# Editing a nanobody against a head-tail adaptor protein

Our target was the head-tail adaptor protein from an unclassified Brevundimonas.

Target sequence: MPGAGELRNRVRFDQRGEDDNGDPLGDWEPGKTVWTQVKWLRGSEAAVSQRLEGKQPVALVIRTSAAARLIGPGFRAVAISGRDVVAGTEFNITAVSPAKEAGFIDILAVAGQAAG

Starting nanobody, numbered sequentially rather than by an antibody scheme: EVQLVESGGGLVQAGGFLRLSCELRGSTFSLYAMAWFRQAPGKEREFVAGMGAYAFYAEFVKGRFTISRDNAKSTVYLQMSSLKPEDTAIYFCARLRLGGDGSIEELVDYWGRGTQVTVSS

A model of the two together, with the target as the first chain:
């Protein structure tokens, strides 16, 4: 179970907006900033493939909440502060699942790209 | 122009099953978590089940109802089984959007018109 010391980064989760026709916009609606464990992934076959494409794979772990359960493909994450992140780093979310430990959510993402 | 179009409600006997459907129109379905709520006569509306990247349920319906989605059809489903007279209610589809810190209902930005489910004994 991640302790309070492991959730030591502030990360904001933004939802992609839509235009009047219901099409996705390039802009994001700023969302909630939450305490987040950031684990930079290395060594896996998937992580190696993503790095060769100029992407840096990461796992983000946050506590479960009503709002956190909405996070999915329509969201991005933005690093705000913390010792494991560079402020302003954008994360494109690739997968979200309940964590193995109860009360937490695992978010797989890639960083290092200006996704838009 | 955003619309939630529910279908599949009706009258069933206790122990039976129904599948509710809700199509999202005028919006890109894959961007959103979706939910089902219900309201019995004289009671407050209550959360039943929700689905973003994965499914989550109110404690009282766990094991009897299954939520699922088909992004290609812009549709969320509620498969209800082992129905009881206590499940009689209007069932509402809802689109969820990140907002306040409160309950799941406070995250709803669009409601469907609802579909009646009646379970006879």
């Amino acid at each position: 179970m991640p302790g309070a010391g492991e959730l030591r980064n502030r990360v904001r989760f933004d939802q992609r907006g839509e235009d009047d026709n219901g099409d996705p916009l390039g802009d994001w609606e700023p969302g909630k900033t939450v305490w987040t464990q950031v684990k930079w992934l290395r060594g896996s076959e998937a992580a190696v493939s993503q790095r060769l494409e100029g992407k840096q794979p990461v796992a983000l772990v946050i506590r479960t909440s009503a709002a956190a359960r909405l996070i999915g493909p329509g969201f991005r994450a933005v690093a705000i502060s913390g010792r494991d992140v560079v402020a302003g780093t954008e994360f494109n979310i690739t997968a979200v699942s309940p964590a193995k430990e109860a009360g937490f959510i695992d978010i797989l993402a890639v960083a290092g790209q200006a996704a838009g | 122009e955003v619309q939630l179009v529910e279908s599949g409600g009706g009258l069933v006997q206790a122990g039976g099953f129904l599948r509710l459907s809700c199509e999202l129109r005028g919006s890109t379905f894959s961007l959103y978590a979706m939910a089902w709520f219900r309201q019995a006569p004289g009671k407050e509306r209550e959360f039943v089940a929700g689905m973003g990247a994965y499914a989550f349920y109110a404690e009282f319906v766990k094991g009897r109802f299954t939520i699922s989605r088909d992004n290609a059809k812009s549709t969320v489903y509620l498969q209800m089984s082992s129905l009881k007279p206590e499940d009689t209610a209007i069932y509402f589809c809802a689109r969820l959007r990140l907002g306040g810190d409160g309950s799941i209902e406070e995250l709803v930005d669009y409601w469907g018109r609802g579909t009646q489910v009646t379970v006879s004994s």

Every structure and every effect on binding described here was computed, not measured.

## CDR3 and CDR1, facing target residues A66 and E18

The first candidate carried I104->Y in the binder's CDR3 loop. On this prediction, the edit would make binding stronger. Isoleucine had rested against A66, in a helix of the target. Tyrosine kept that contact and added a hydrogen bond to the target's R69. The likely advantage was a ring to cover the small alanine, combined with a hydroxyl able to reach a polar partner. This became the best design so far.

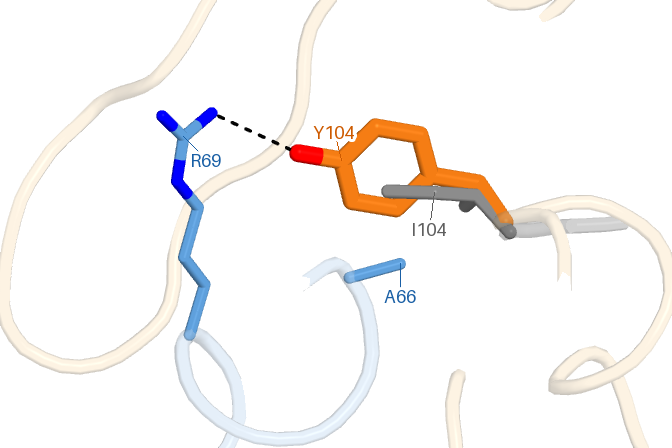
I104->Y beside target residues A66 and R69, with the old side chain in gray, the new one in orange and the target's residues in blue. Dashes in these pictures mark polar contacts in a single prediction; the text goes by what most predictions agree on, which may be fewer bonds.

Next came G102->I, in the same loop. Once this edit was made, the predicted interaction was undermined. Glycine had only grazed the target's A66, and isoleucine found no lasting partner. Those contacts explain little, though a branched side chain may have restricted a loop that benefited from glycine's flexibility. Glycine stayed.

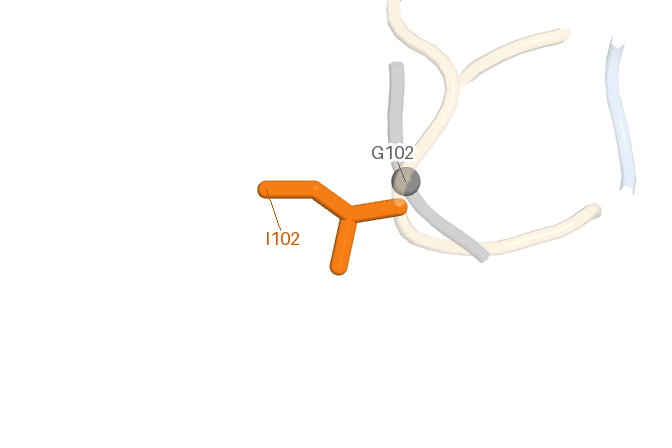
G102->I, with no target residue near enough to be drawn.

The third candidate combined S27->N in CDR1 with G100->R and G102->K in CDR3. If these edits were made, the binder was expected to bind worse. Binder position 27 traded a hydrogen bond to the target's E18 for one to the backbone of its G22, and neither new positive side chain settled against the target. The binder's T28 also lost its hydrogen bonds to E18 and G22, although new packing appeared at the target's G74 and Q15. No single edit could be blamed, and none was kept.

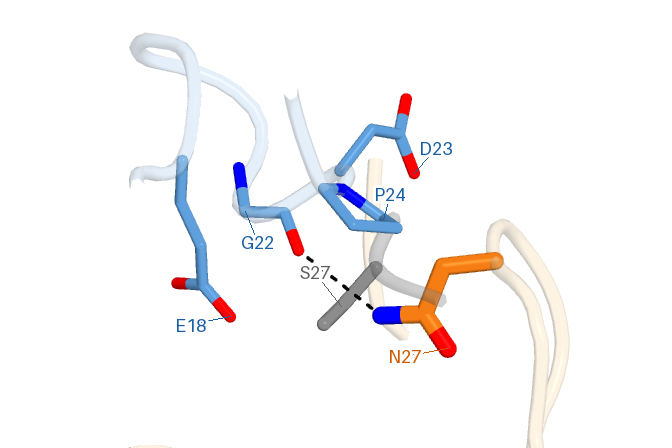
S27->N with target residues E18, G22, D23 and P24.

## The target helix and the strand around V96

Then came Y104->A in CDR3. With this edit, the modelled binder appeared to bind far less tightly. It could not be placed reliably on the target, so there were no new contacts to read. Alanine presumably lacked the reach to replace tyrosine's packing on the target's A66 and its hydrogen bond to R69. Tyrosine was retained.

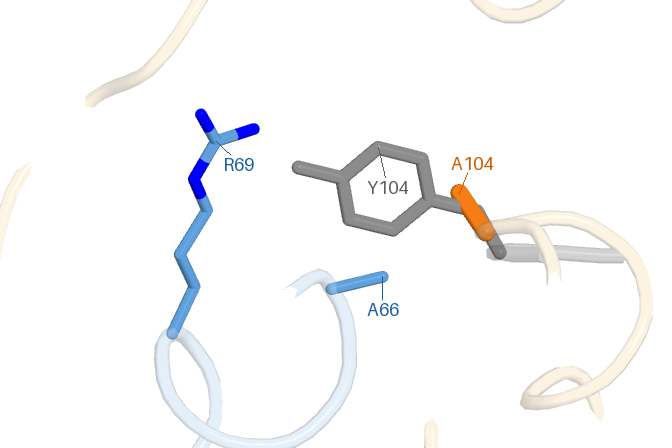
Y104->A with target residues A66 and R69.

The fifth candidate carried F56->L in CDR2. On this prediction, the edit would make binding much weaker. Phenylalanine had lain against the target's R69, whereas the leucine version gave no trustworthy arrangement of the complex. A flat aromatic face suits arginine's positively charged group, and leucine's hydrophobicity was probably no substitute. The edit was dropped.

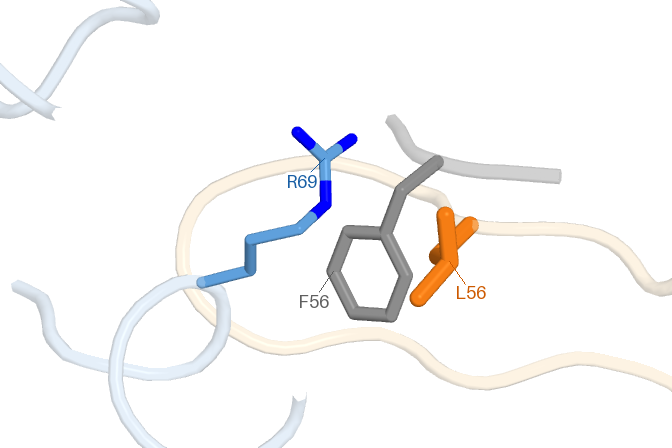
F56->L with target residue R69.

The next candidate paired T28->M in CDR1 with L107->F in CDR3. Once both were made, the predicted interaction remained about as it was in the best design so far. Methionine still touched the target's P24 but gave up threonine's hydrogen bonds to E18 and G22. Phenylalanine covered the same helix residues as leucine had: A66, A67 and L70. Elsewhere, the binder's L31 lost the target's E18 and gained G74, while the binder's R97 picked up Q15 and the backbone of R16. Gains and losses may have cancelled, and the pair was not carried forward.

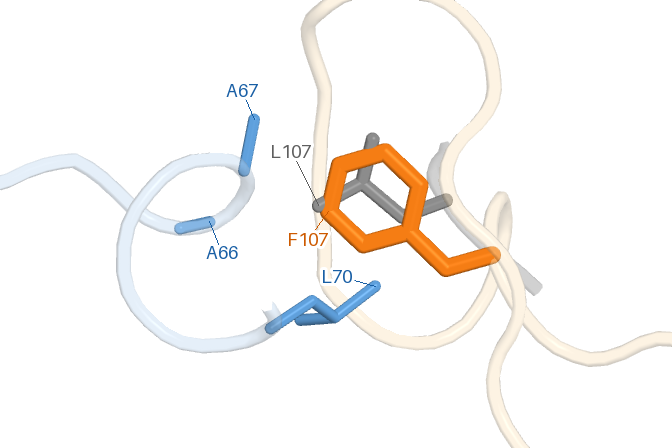
L107->F with target residues A66, A67 and L70.

The seventh candidate returned to CDR2 with Y54->I. If this edit was made, the binder was predicted to bind worse. Tyrosine had spanned from R69 on the target's helix to V96, S97 and P98 on a strand. Isoleucine reached only S97 and P98, and the binder's L107 also lost touch with the target's A67. The shorter, branched side chain seemed unable to bridge helix and strand, and it was not kept.

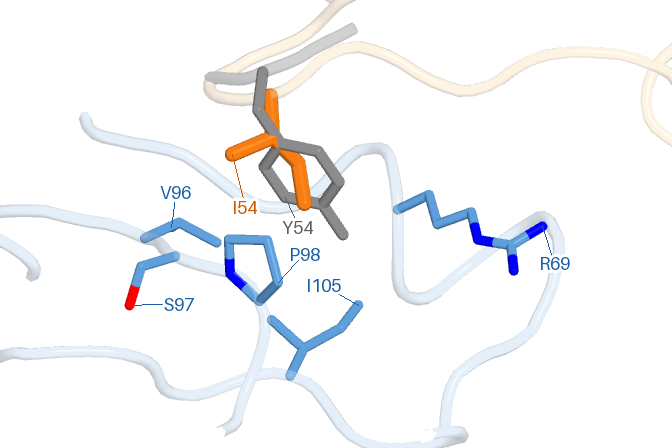
Y54->I with target residues R69, V96, S97, P98 and I105.

Another candidate joined Y54->F with L107->F. With these edits, the modelled binder appeared to bind more tightly. The binder's F54 kept all of tyrosine's partners and added the target's I105, while F107 preserved the packing on the target's A66, A67 and L70. Removing the hydroxyl may have let the ring settle into a more hydrophobic spot. Neither edit was tried alone, however, so the credit belonged to the pair. Both entered the best design so far.

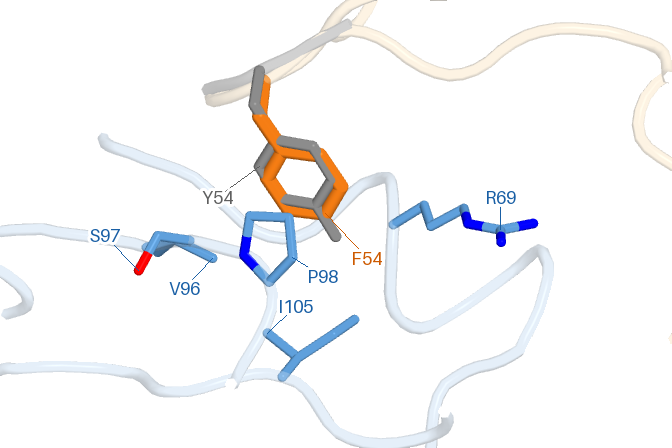
Y54->F with target residues R69, V96, S97, P98 and I105.

## The binder loops around target residues E18 and L70

The ninth candidate carried S30->L and Y32->Q in CDR1, along with F107->L in CDR3. On this prediction, the edits would make binding weaker. Serine had brushed the target's P73, and leucine there held no stable contact. The binder's Y32 had both packed against the target's E18 and hydrogen-bonded to it, whereas glutamine hardly reached it. The binder's S27 and T28 lost their hydrogen bonds to E18 too, and L107 missed the target's A67. New contacts from the binder's S27 and R97 apparently did not compensate. A loosened hold on E18 was a plausible cause, though the edits could not be separated. All were discarded.

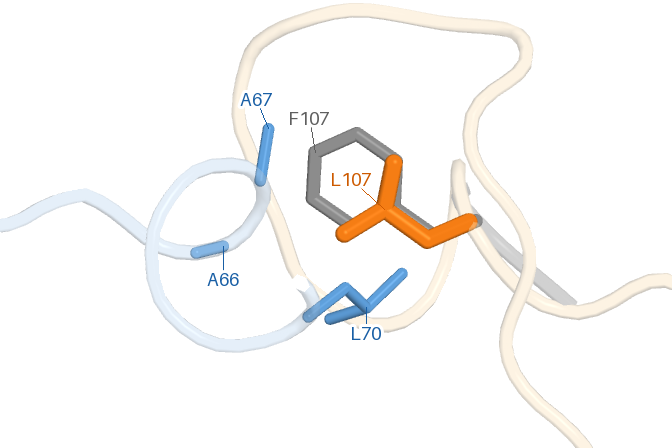
F107->L with target residues A66, A67 and L70.

Next was A33->F in CDR1. Once this edit was made, the computed interaction was severely undermined. Alanine had sat against the target's L70, and phenylalanine touched R69 as well. But the binder's T28 lost its hydrogen bonds to the target's E18 and G22, and the binder's D109 came close to E18, bringing negative charges together. The bulky ring probably shifted the whole fit, at a cost that its extra contact and new ones from the binder's R97 could not repay. Alanine stayed.

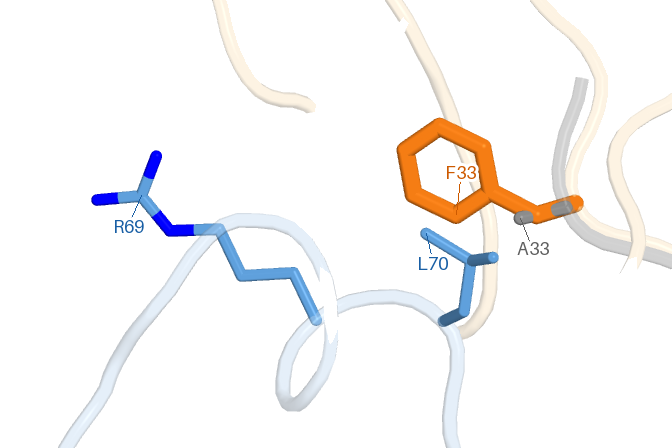
A33->F with target residues R69 and L70.

The eleventh candidate changed every CDR, through T28->V, F54->T and G102->F. If these edits were made, the binder was expected to bind far worse. No dependable placement emerged, leaving only the old contacts to reason from. The binder's T28 had hydrogen-bonded to the target's E18 and G22, its F54 had bridged helix and strand, and its G102 had skimmed the target's A66. Losing a hydroxyl, a ring or backbone flexibility could each have mattered. The best design so far was unchanged.

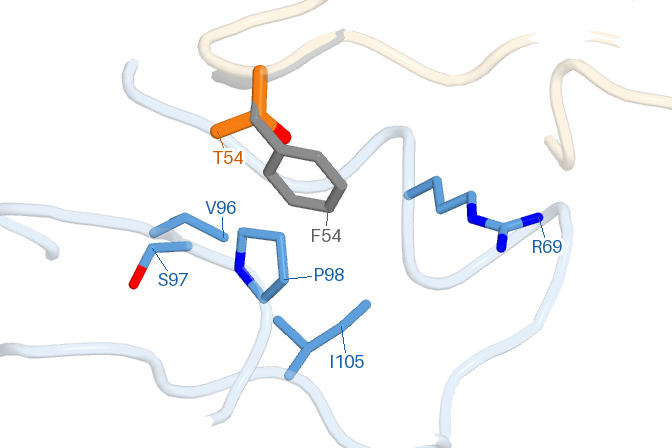
F54->T, laid onto the earlier design's pose, with target residues R69, V96, S97, P98 and I105.

The following candidate combined G52->N in CDR2 with G100->D and S103->P in CDR3. With these edits, the binder appeared in the prediction to bind more tightly. Glycine at position 52 had scarcely met the target's R69, while asparagine hydrogen-bonded to the backbone of L70. The binder's D100 only grazed the target's K32, as glycine had, and position 103 still had no persistent partner.

Nearby, though, the binder's D101 gained hydrogen bonds to the target's S65 and the backbone of A66, and in CDR1, Y32 gained packing against the target's Q15. Proline may have steadied CDR3 with D101 at the start of the helix, where exposed backbone amides welcome an aspartate. The individual contributions remained unknown, and the edits were carried forward together.

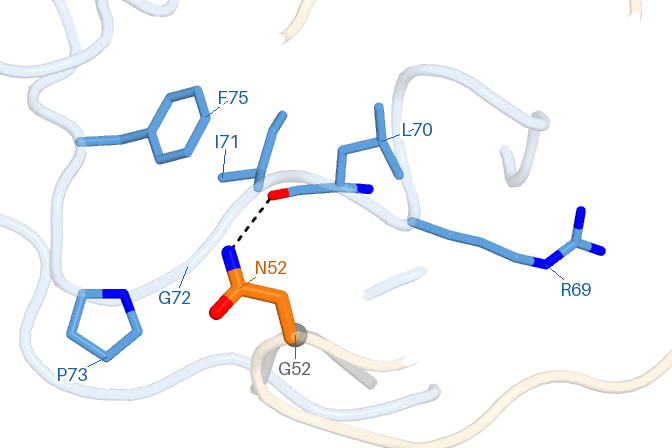
G52->N with target residues R69, L70, I71, G72, P73 and F75.

The thirteenth candidate carried T28->V in CDR1 with N52->H and F54->M in CDR2. On this prediction, the edits would weaken binding. Histidine kept the hydrogen bond to the target's L70 backbone, added one to G72, and packed against L70, I71, G72 and F75. Valine, however, lost the bonds to the target's G22 while keeping the backbone bond to E18. Methionine let go of the target's R69, and the binder's Y32 lost Q15. These losses may have outweighed histidine's added contacts, and the set was rejected.

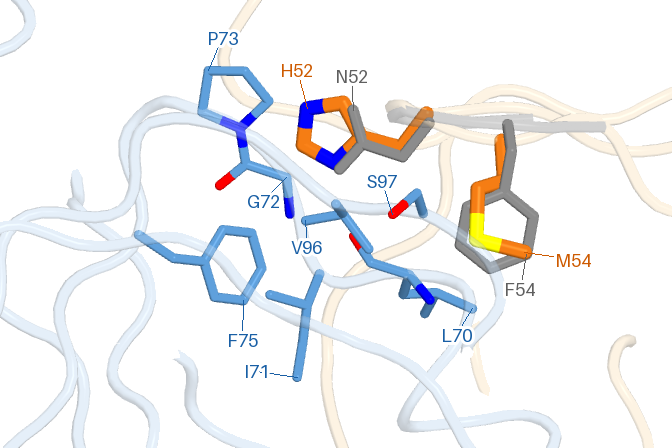
N52->H and F54->M with target residues L70, I71, G72, P73, F75, V96 and S97.

## Around the target's charged residues R69 and E18

The CDR2 edit F56->L then came up again, now on the updated design. Once it was made, the predicted interaction was greatly undermined. As before, removing the ring that lay against the target's R69 left no credible bound position. The same result in both backgrounds supported a need for an aromatic side chain here, and phenylalanine remained.

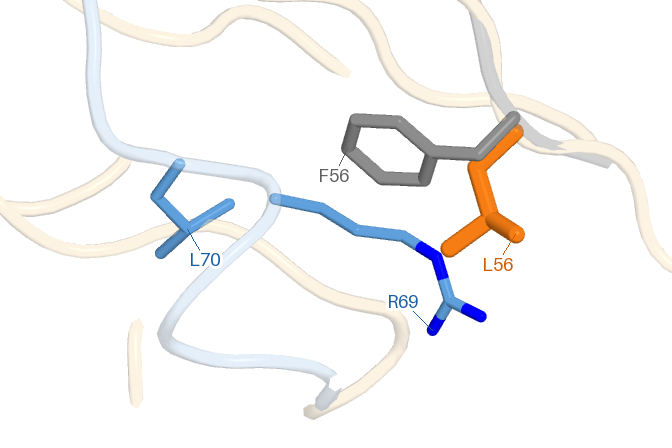
F56->L, laid onto the earlier design's pose, with target residues R69 and L70.

The next candidate carried R95->N in CDR3. If this edit was made, the binder was predicted to bind far worse. Arginine had formed a salt bridge with the target's E18, while the short, neutral asparagine had no consistent contact. The binder's S27 and T28 rearranged their hydrogen bonds toward the target backbone at E18 and D19. The salt bridge seemed to supply attraction and also to position E18 for CDR1. Arginine was kept.

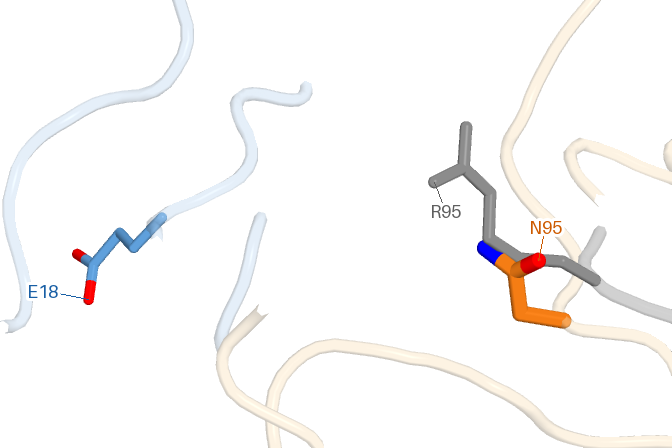
R95->N with target residue E18.

Another candidate carried S30->L alone, in CDR1. With this edit, the modelled binder appeared to bind far less tightly. Serine had made only glancing contact with the target's G74, and the leucine version could not be positioned with any certainty. The contacts did not explain so large an effect, particularly as the same edit had accompanied a smaller loss in the ninth candidate. Serine stayed.

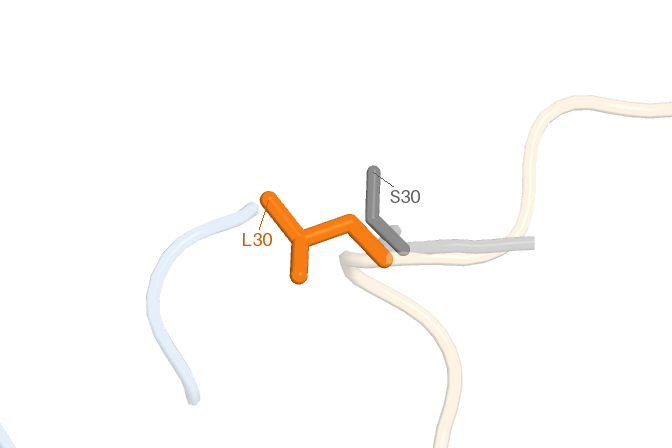
S30->L, laid onto the earlier design's pose, with no target residue near enough to be drawn.

## The whole interface

The best design overall was the twelfth candidate, predicted to bind far better than the starting nanobody. It carried G52->N, Y54->F, G100->D, S103->P, I104->Y and L107->F.

Its sequence: EVQLVESGGGLVQAGGFLRLSCELRGSTFSLYAMAWFRQAPGKEREFVAGMNAFAFYAEFVKGRFTISRDNAKSTVYLQMSSLKPEDTAIYFCARLRLGDDGPYEEFVDYWGRGTQVTVSS

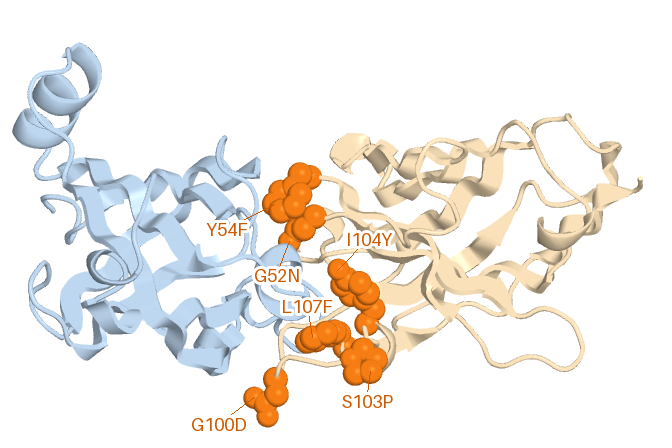
The whole final complex, with the target in pale blue, the binder in pale orange and the side chains that differ from the start as orange spheres.

So what did this target want from a binder? Around its helix and the neighboring strand, the predictions favored aromatic side chains: F56 against the target's R69, Y104 covering A66 and hydrogen-bonding to R69, and a ring at binder position 54 reaching from R69 across to V96, S97 and P98. The target's A66, A67 and L70 suited a hydrophobic residue at binder position 107, with a small alanine at position 33.

Around the target's E18, the predictions favored a long, positive side chain at binder position 95, supported by hydrogen bonds from S27, T28 and Y32. The binder's polar N52 and D101 engaged the target backbone, although the evidence for N52 came only together with D100 and P103.

The predictions argued against removing the rings at binder positions 54, 56 and 104, losing the charge at 95, or adding bulk at 30, 33 and 102. Extra contacts at one site were a poor trade when established ones gave way elsewhere.